# Fitting a minibinder to a fish metalloendopeptidase

How can a small helical protein grip a surface that mixes charges, amides, exposed backbone and hydrophobic side chains? A polar group that leaves water needs a new partner, while a nonpolar one needs a shape to fit against. This site on a metalloendopeptidase from teleost fish poses both problems to a 64-residue binder.

Target sequence: MKCILGLVVLVAVSAWAEEEALTTSERIERANRDIVRSPDEPYVEDDVAYDSEAERNADPCTSRGCMWPKSSDGMVYVPYTISSAYSSREVAIIERGLQSFHEVSCIRFVKHSSQRDYLKIQSLNGCYSYIGRRNYGQDLSLQRSGCVYYDTVQHEVLHALGFHHEQKRSDRDQYIRIVLENVIPGKEHNFDKINTLNQGTTYDYGSVMHYSKYAFSKNNQPTLVAIPDPSVQFGVATEMSQKDILRLNRLYNC

Starting binder: MSFEDYLFRKFAGVNPKFRPNMVRWFLRAFERYKAGDQAALEILRQQMDNEEDRQELLRQVEAQ

Structure prediction before any mutation:
């Protein structure tokens, strides 16, 4: 009886813990997994949106030209709207995620009024954001099914503030190995390197922007392996890391 | 030097308005470690950016 009860409890706890233990990367990938996008939707690679595939190839926001502007009071005001499609509970989650930036940085999210540039937070198809400021009312998609979580809000907002995925760093090959034979055919570009704005910080296995071990796996085998020690845990963040916060403060001279 | 004092010095380049919250994050993670959460120690290690930070964390752990 004790062993049988222990097995039942372990199975139930494991299933429940798996749902609660979903990492930011796992939530986003699951929400985006089966989305087929129409021609009037943006070009989206994983959770990063571009106005076209050509824009993606131009490697946007590798300079300070796509940052949100700093006001004379030293704060960075980012106007936003939240779609009326969200429930009051979902709005509270979204606003709590936005507020978390106020506590640790000079970023200030303010309700949109007349500003040209702002975040349009909407339940579109999947979780996605553009990289940096787009000089218009730019979509930040938090699909109600799968994307309205505190850590996902932080992740997508970090994209909108100018940050890419951690494993895209030009120095990433000193820290992880990509196992391309395990990657879904046609998804290999998700592992391309770019010249990210690292702000003098070392590689962050704990970044909320880091892929999980099985990102885009076709066979439930790892697509990323930490090196030289494969036991190092990564891609399991459920909130911004301290290095995420430090990079944000440095990029915006907070 | 206390861990808190070390962390305030580590973040001296951060705007003083935001520095206390950054410091508090590390202190909360260390409290979780002291309460038995071994995963918190690995999280702290991953957020250490240089050898001086890692040696300070080691000193704090050994003082427990």

All structures and effects on binding described here come from computer prediction, not laboratory measurement.

Initially, the binder's helix 2 lies against target residues including V104, Q242, I245 and L246, while helix 3 and its following loop reach T202, D204, Q233 and K243. Each step alters the template, the best design so far, and is judged against it.

## Helix 3 and the loop before helix 2

Step 1. With Q to Y at position 47, would the binder hold the target more firmly?

Prediction: No, far less firmly. In helix 3, Q47 hydrogen-bonds to the target's D204 and to the backbone of Q242 and K243. The variant has no reliable binding pose. A bulky ring probably cannot replace a slender amide that both donates and accepts hydrogen bonds. Q47 stays.

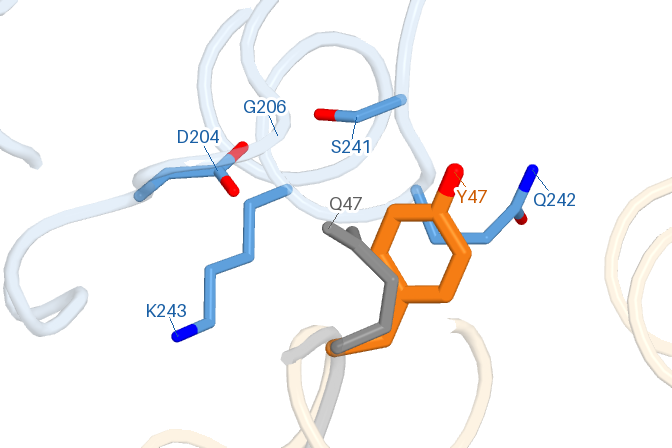
Q to Y at position 47, overlaid on the template's pose near target D204, Q242 and K243, with the old side chain gray, the new one orange and target residues blue. Throughout, dashed lines are the polar contacts of just the one model drawn; some don't hold up in repeat predictions, and the text doesn't count them.

Step 2. Does the binder bind better with N to L at position 15?

Prediction: No, much worse. The loop residue N15 rests against the target's last residue, C254, and hydrogen-bonds to its backbone. With leucine, no dependable pose emerges, perhaps because a larger, greasy side chain suits this spot poorly. The template is unchanged.

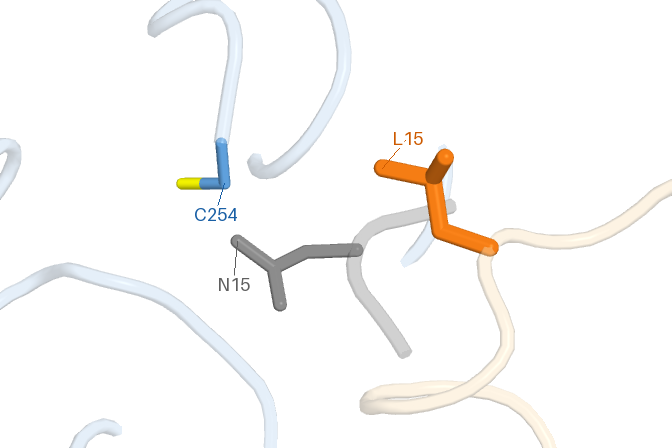
N to L at position 15, beside target C254.

## The face of helix 2

Step 3. Do N to V at position 21, M to I at position 22 and A to K at position 29 make a better, worse or equivalent binder?

Prediction: A far better binder. All three lie in helix 2. Position 21 trades a hydrogen bond to the target's E103 backbone for nonpolar contact with V104. I22 keeps methionine's contacts with I245 and L246 and adds Q242. K29 forms a salt bridge with E239, where alanine had no steady partner.

Elsewhere, the binder's Q47 gains a hydrogen bond to Q242, W25 meets S241, and Q46 meets G206 while losing a backbone hydrogen bond to K243. Closer packing and charge pairing plausibly help, but no single change can be credited. This becomes the template.

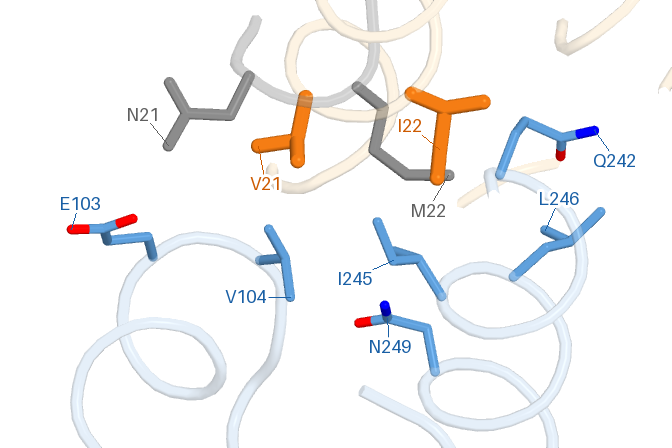
N to V at position 21 and M to I at position 22, near target E103, V104, Q242, I245 and L246.

Step 4. Would W to Y at position 25, F to Y at position 26 and E to S at position 42 tighten the hold?

Prediction: No, it is far looser, with no convincing pose. In the template, W25 hydrogen-bonds to the target's M240 backbone and lies against S241 and Q242. F26 also meets Q242, while E42 in helix 3 only grazes Q233. Tyrosine may fail to reproduce tryptophan's geometry, but the three effects cannot be separated. None is kept.

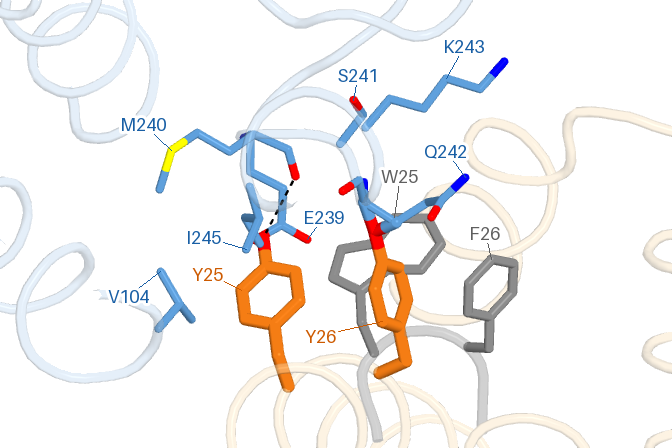
W to Y at position 25 and F to Y at position 26, near target M240, S241 and Q242.

## Helix 1 and the contacts around it

Step 5. Is binding better with D to E at position 5?

Prediction: No, about the same. Neither side chain at this helix 1 position contacts the target steadily, and the charge is preserved, which probably explains the indifference. The template keeps D5.

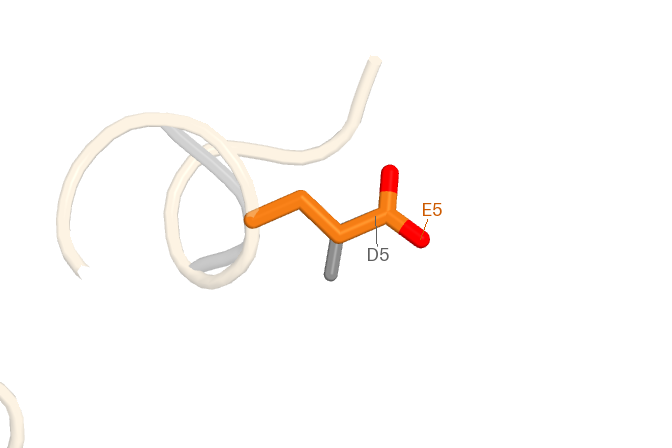
D to E at position 5, with no target residue near enough to show.

Step 6. Evaluate N to W at position 15, V to H at position 21 and Q to H at position 47: better, worse or equivalent?

Prediction: A far worse binder. Rings replace the side chains that meet the target's C254, V104 and the polar groups around D204, and no reliable pose remains. Crowding or mismatched hydrogen bonds could arise at any of these places. The template stands.

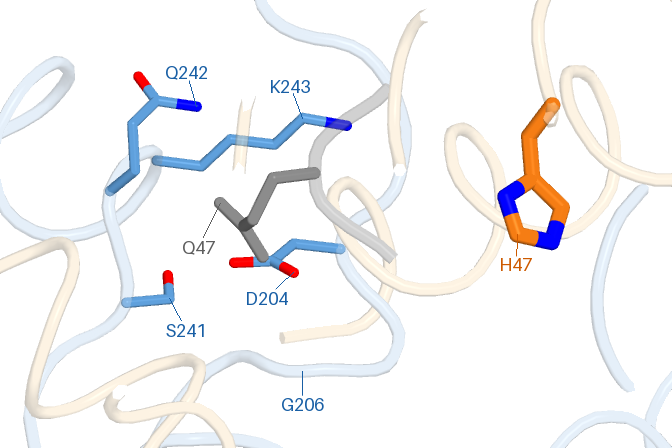
Q to H at position 47, overlaid on the template's pose near target D204, Q242 and K243.

Step 7. Given V to W at position 21, W to F at position 25 and Q to D at position 46, would the binder grip more firmly?

Prediction: No, far less firmly, and its placement is uncertain. W21 adds bulk where valine meets the target's V104, and F25 lacks the ring NH that can bond to M240. In helix 3, a shorter, charged side chain replaces Q46, which touches Y205 and G206 and bonds to the Q233 backbone. Any of these could be responsible, and all are discarded.

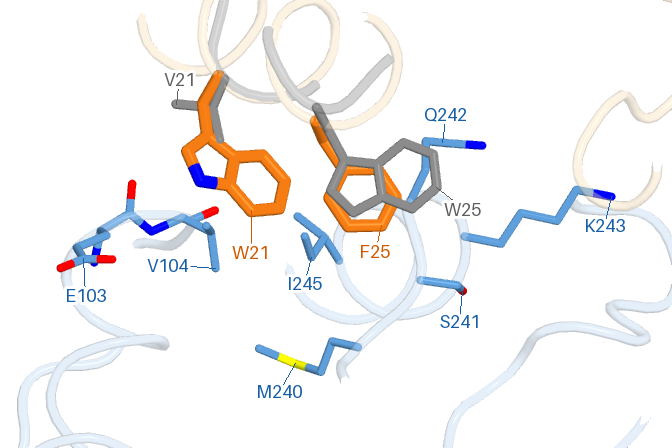
V to W at position 21 and W to F at position 25, overlaid on the template's pose near target V104, M240 and Q242.

Step 8. Does F to H at position 11 improve binding?

Prediction: No, binding is worse. From helix 1, F11 just brushes the target's Q242 and L246. Histidine makes no steady contact, and the binder's Q47 loses a hydrogen bond to Q242. A nonpolar ring here may help support neighboring interface residues. F11 remains.

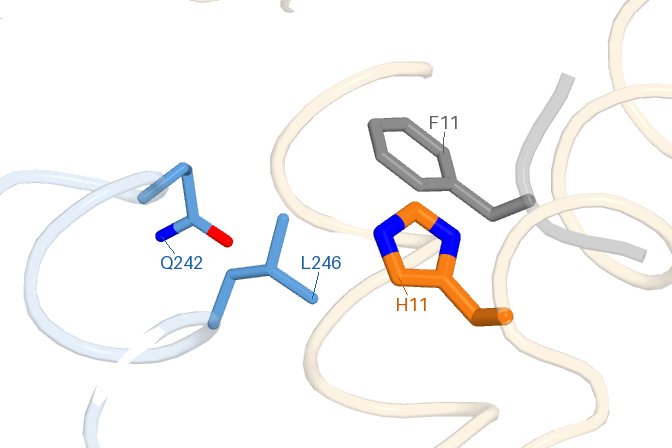
F to H at position 11, near target Q242 and L246.

Step 9. Is the binder better, worse or equivalent with N to T at position 15?

Prediction: About equivalent. Threonine gives up asparagine's contacts with the target's C254, while the binder's D49 gains packing against T202. The hydrogen bond to C254 therefore seems dispensable. Given step 2, on an earlier template, being small and polar may matter more here. N15 is retained.

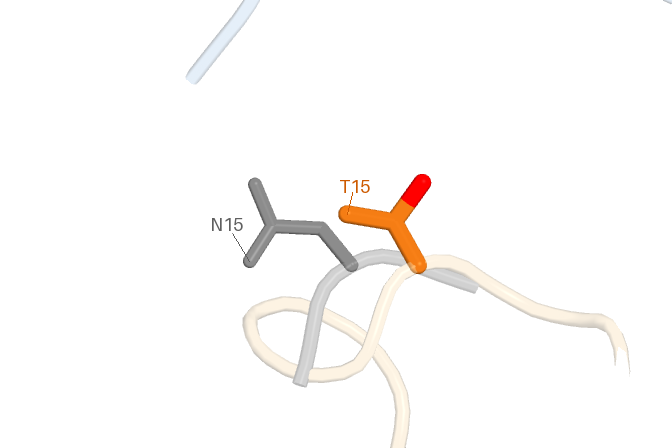
N to T at position 15, with the old binder overlaid on the new pose and no target residue near enough to show.

Step 10. Would Q to F at position 47 give a firmer hold?

Prediction: No, a far weaker one, without a trustworthy pose. Phenylalanine's ring cannot supply glutamine's hydrogen bonds to the target's D204, Q242 and K243. Together with step 1, this suggests that aromatic bulk is a poor substitute for the amide, with or without a hydroxyl. Q47 stays.

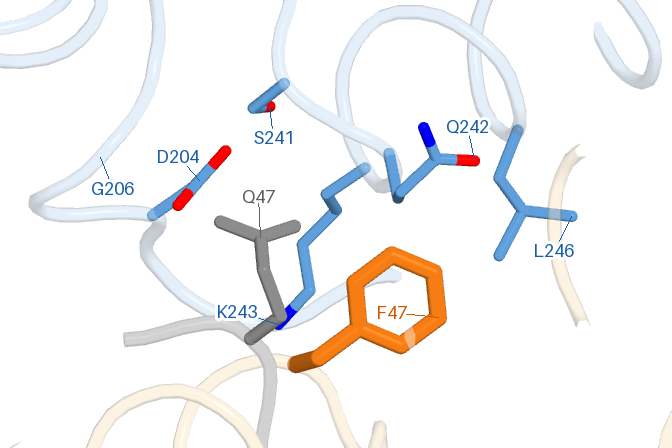
Q to F at position 47, near target D204, Q242 and K243.

## The start of helix 2 and the supporting helices

Step 11. Does the binder do better with F to N at position 18?

Prediction: No, much worse. At the start of helix 2, F18 covers the target's V104, S105, C106, N249 and C254. Asparagine touches E103 and V104 and bonds to the S105 backbone, but lets go of C106, N249 and C254. The binder's I22 and Q47 also lose interactions with Q242, and Q46 with G206. The new hydrogen bond apparently cannot repay the lost packing, so the change is dropped.

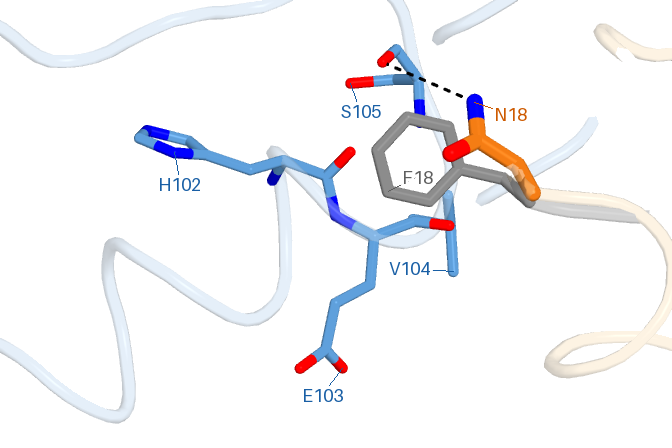
F to N at position 18, with the old binder overlaid on the new pose, near target E103, V104 and S105.

Step 12. Evaluate F to P at position 18: better, worse or equivalent?

Prediction: A better binder. Proline keeps only the contacts with the target's N249 and C254. The binder's N15 gains a hydrogen bond to N253, while Q46 parts from G206. Proline is nonpolar and often suits the start of a helix, so it may steady the backbone while retaining the useful packing. This is the new template.

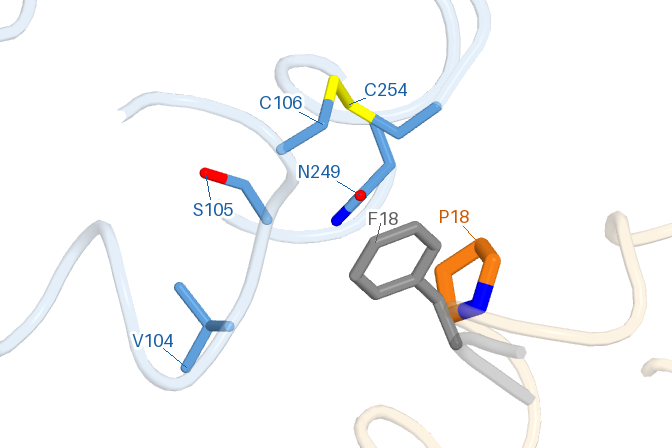
F to P at position 18, near target V104, S105, C106, N249 and C254.

Step 13. With V to P at position 21, would the binder hold on more firmly?

Prediction: No, far less firmly. V21 sits against the target's V104, whereas the variant has no dependable pose. Further into the helix, proline's ring and missing backbone NH are likely to distort the structure. V21 is kept.

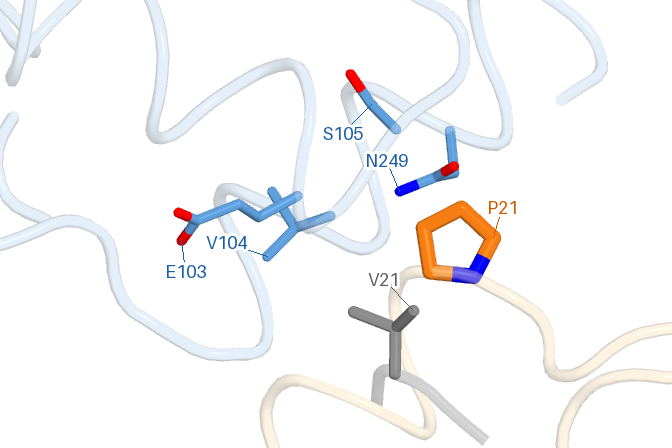
V to P at position 21, near target E103, V104, S105 and N249.

Step 14. Is binding better with F to Y at position 11?

Prediction: No, much worse. F11 now rests on the target's Q242, but tyrosine meets L246 instead and the binder shifts. Its P18 moves from N249 and C254 to V104, and N15 exchanges N253 for C254. As with histidine, a polar group on this ring seems unwelcome. The template keeps F11.

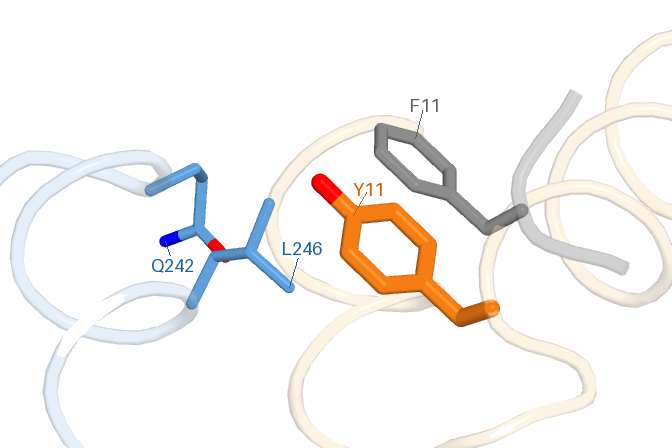
F to Y at position 11, near target Q242 and L246.

Step 15. Does V to Y at position 21 yield a better, worse or equivalent binder?

Prediction: A far worse binder, with no credible pose. The space beside the target's V104 may suit compact valine but not a large ring. That fits steps 6 and 7, although those included other changes. V21 stays.

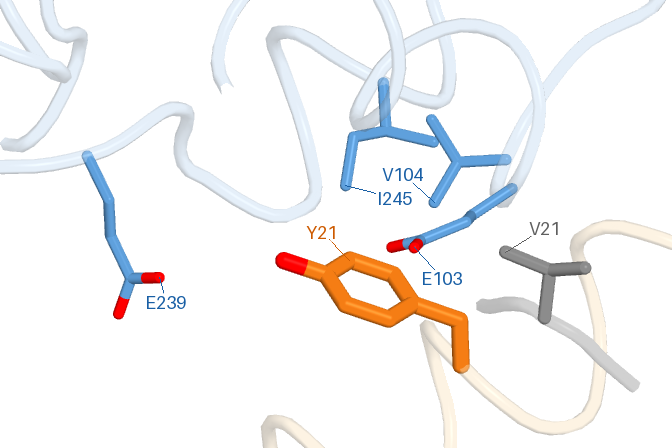
V to Y at position 21, near target E103, V104, E239 and I245.

Step 16. Would V to I at position 61 make the hold firmer?

Prediction: Yes, firmer. Neither residue at this helix 4 position contacts the target steadily. Elsewhere, the binder's V14 gains packing on L246, D49 packs on T202, and Q46 regains its backbone hydrogen bond to K243. Local contacts do not explain this, though the extra carbon might adjust the binder's internal packing. The change is kept.

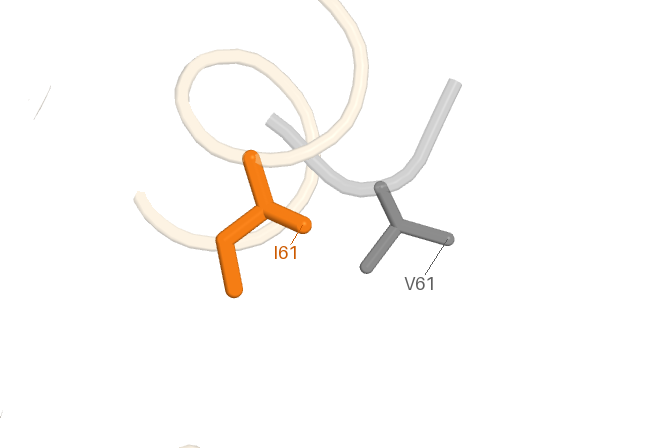
V to I at position 61, with the old binder overlaid on the new pose and no target residue near enough to show.

## The whole interface

The best design carries P18, V21, I22, K29 and I61. It is predicted to bind far better than the starting binder, with a confidently modelled interface.

Final binder: MSFEDYLFRKFAGVNPKPRPVIVRWFLRKFERYKAGDQAALEILRQQMDNEEDRQELLRQIEAQ

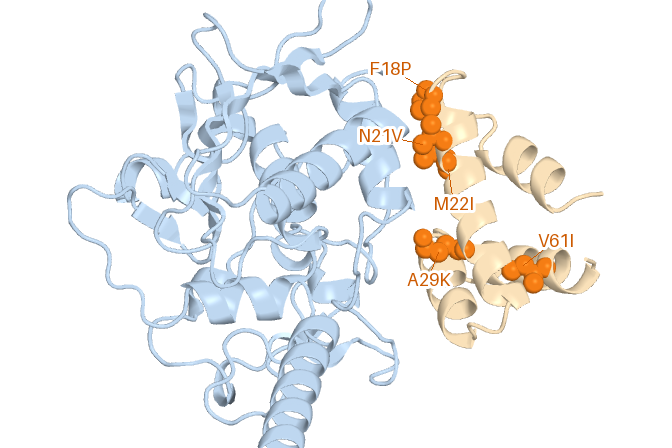
The final complex, with the target pale blue, the binder pale orange and the side chains that differ from the start as orange spheres.

What does this target want from a binder? The predictions favor a largely nonpolar face on helix 2: proline at 18 against the target's N249 and C254, compact valine at 21 against V104, and isoleucine at 22 against Q242, I245 and L246. The binder's F11, W25 and F26 gather around Q242, with W25 also bonding to the M240 backbone, and K29 pairs with E239. Positions 22, 25, 26 and 29 are varied only in groups, so their individual worth is uncertain.

Alongside that face, the predictions favor matched polar groups: glutamine at 47 for the target's D204 and the Q242 and K243 backbone, supported by the binder's Q46 at Q233 and D49 at T202 and K243. Away from the target, they prefer isoleucine to valine at 61. They disfavor aromatic rings at 47, proline or large rings at 21, polar rings at 11, asparagine at 18 and leucine at 15, where a small polar residue appears sufficient.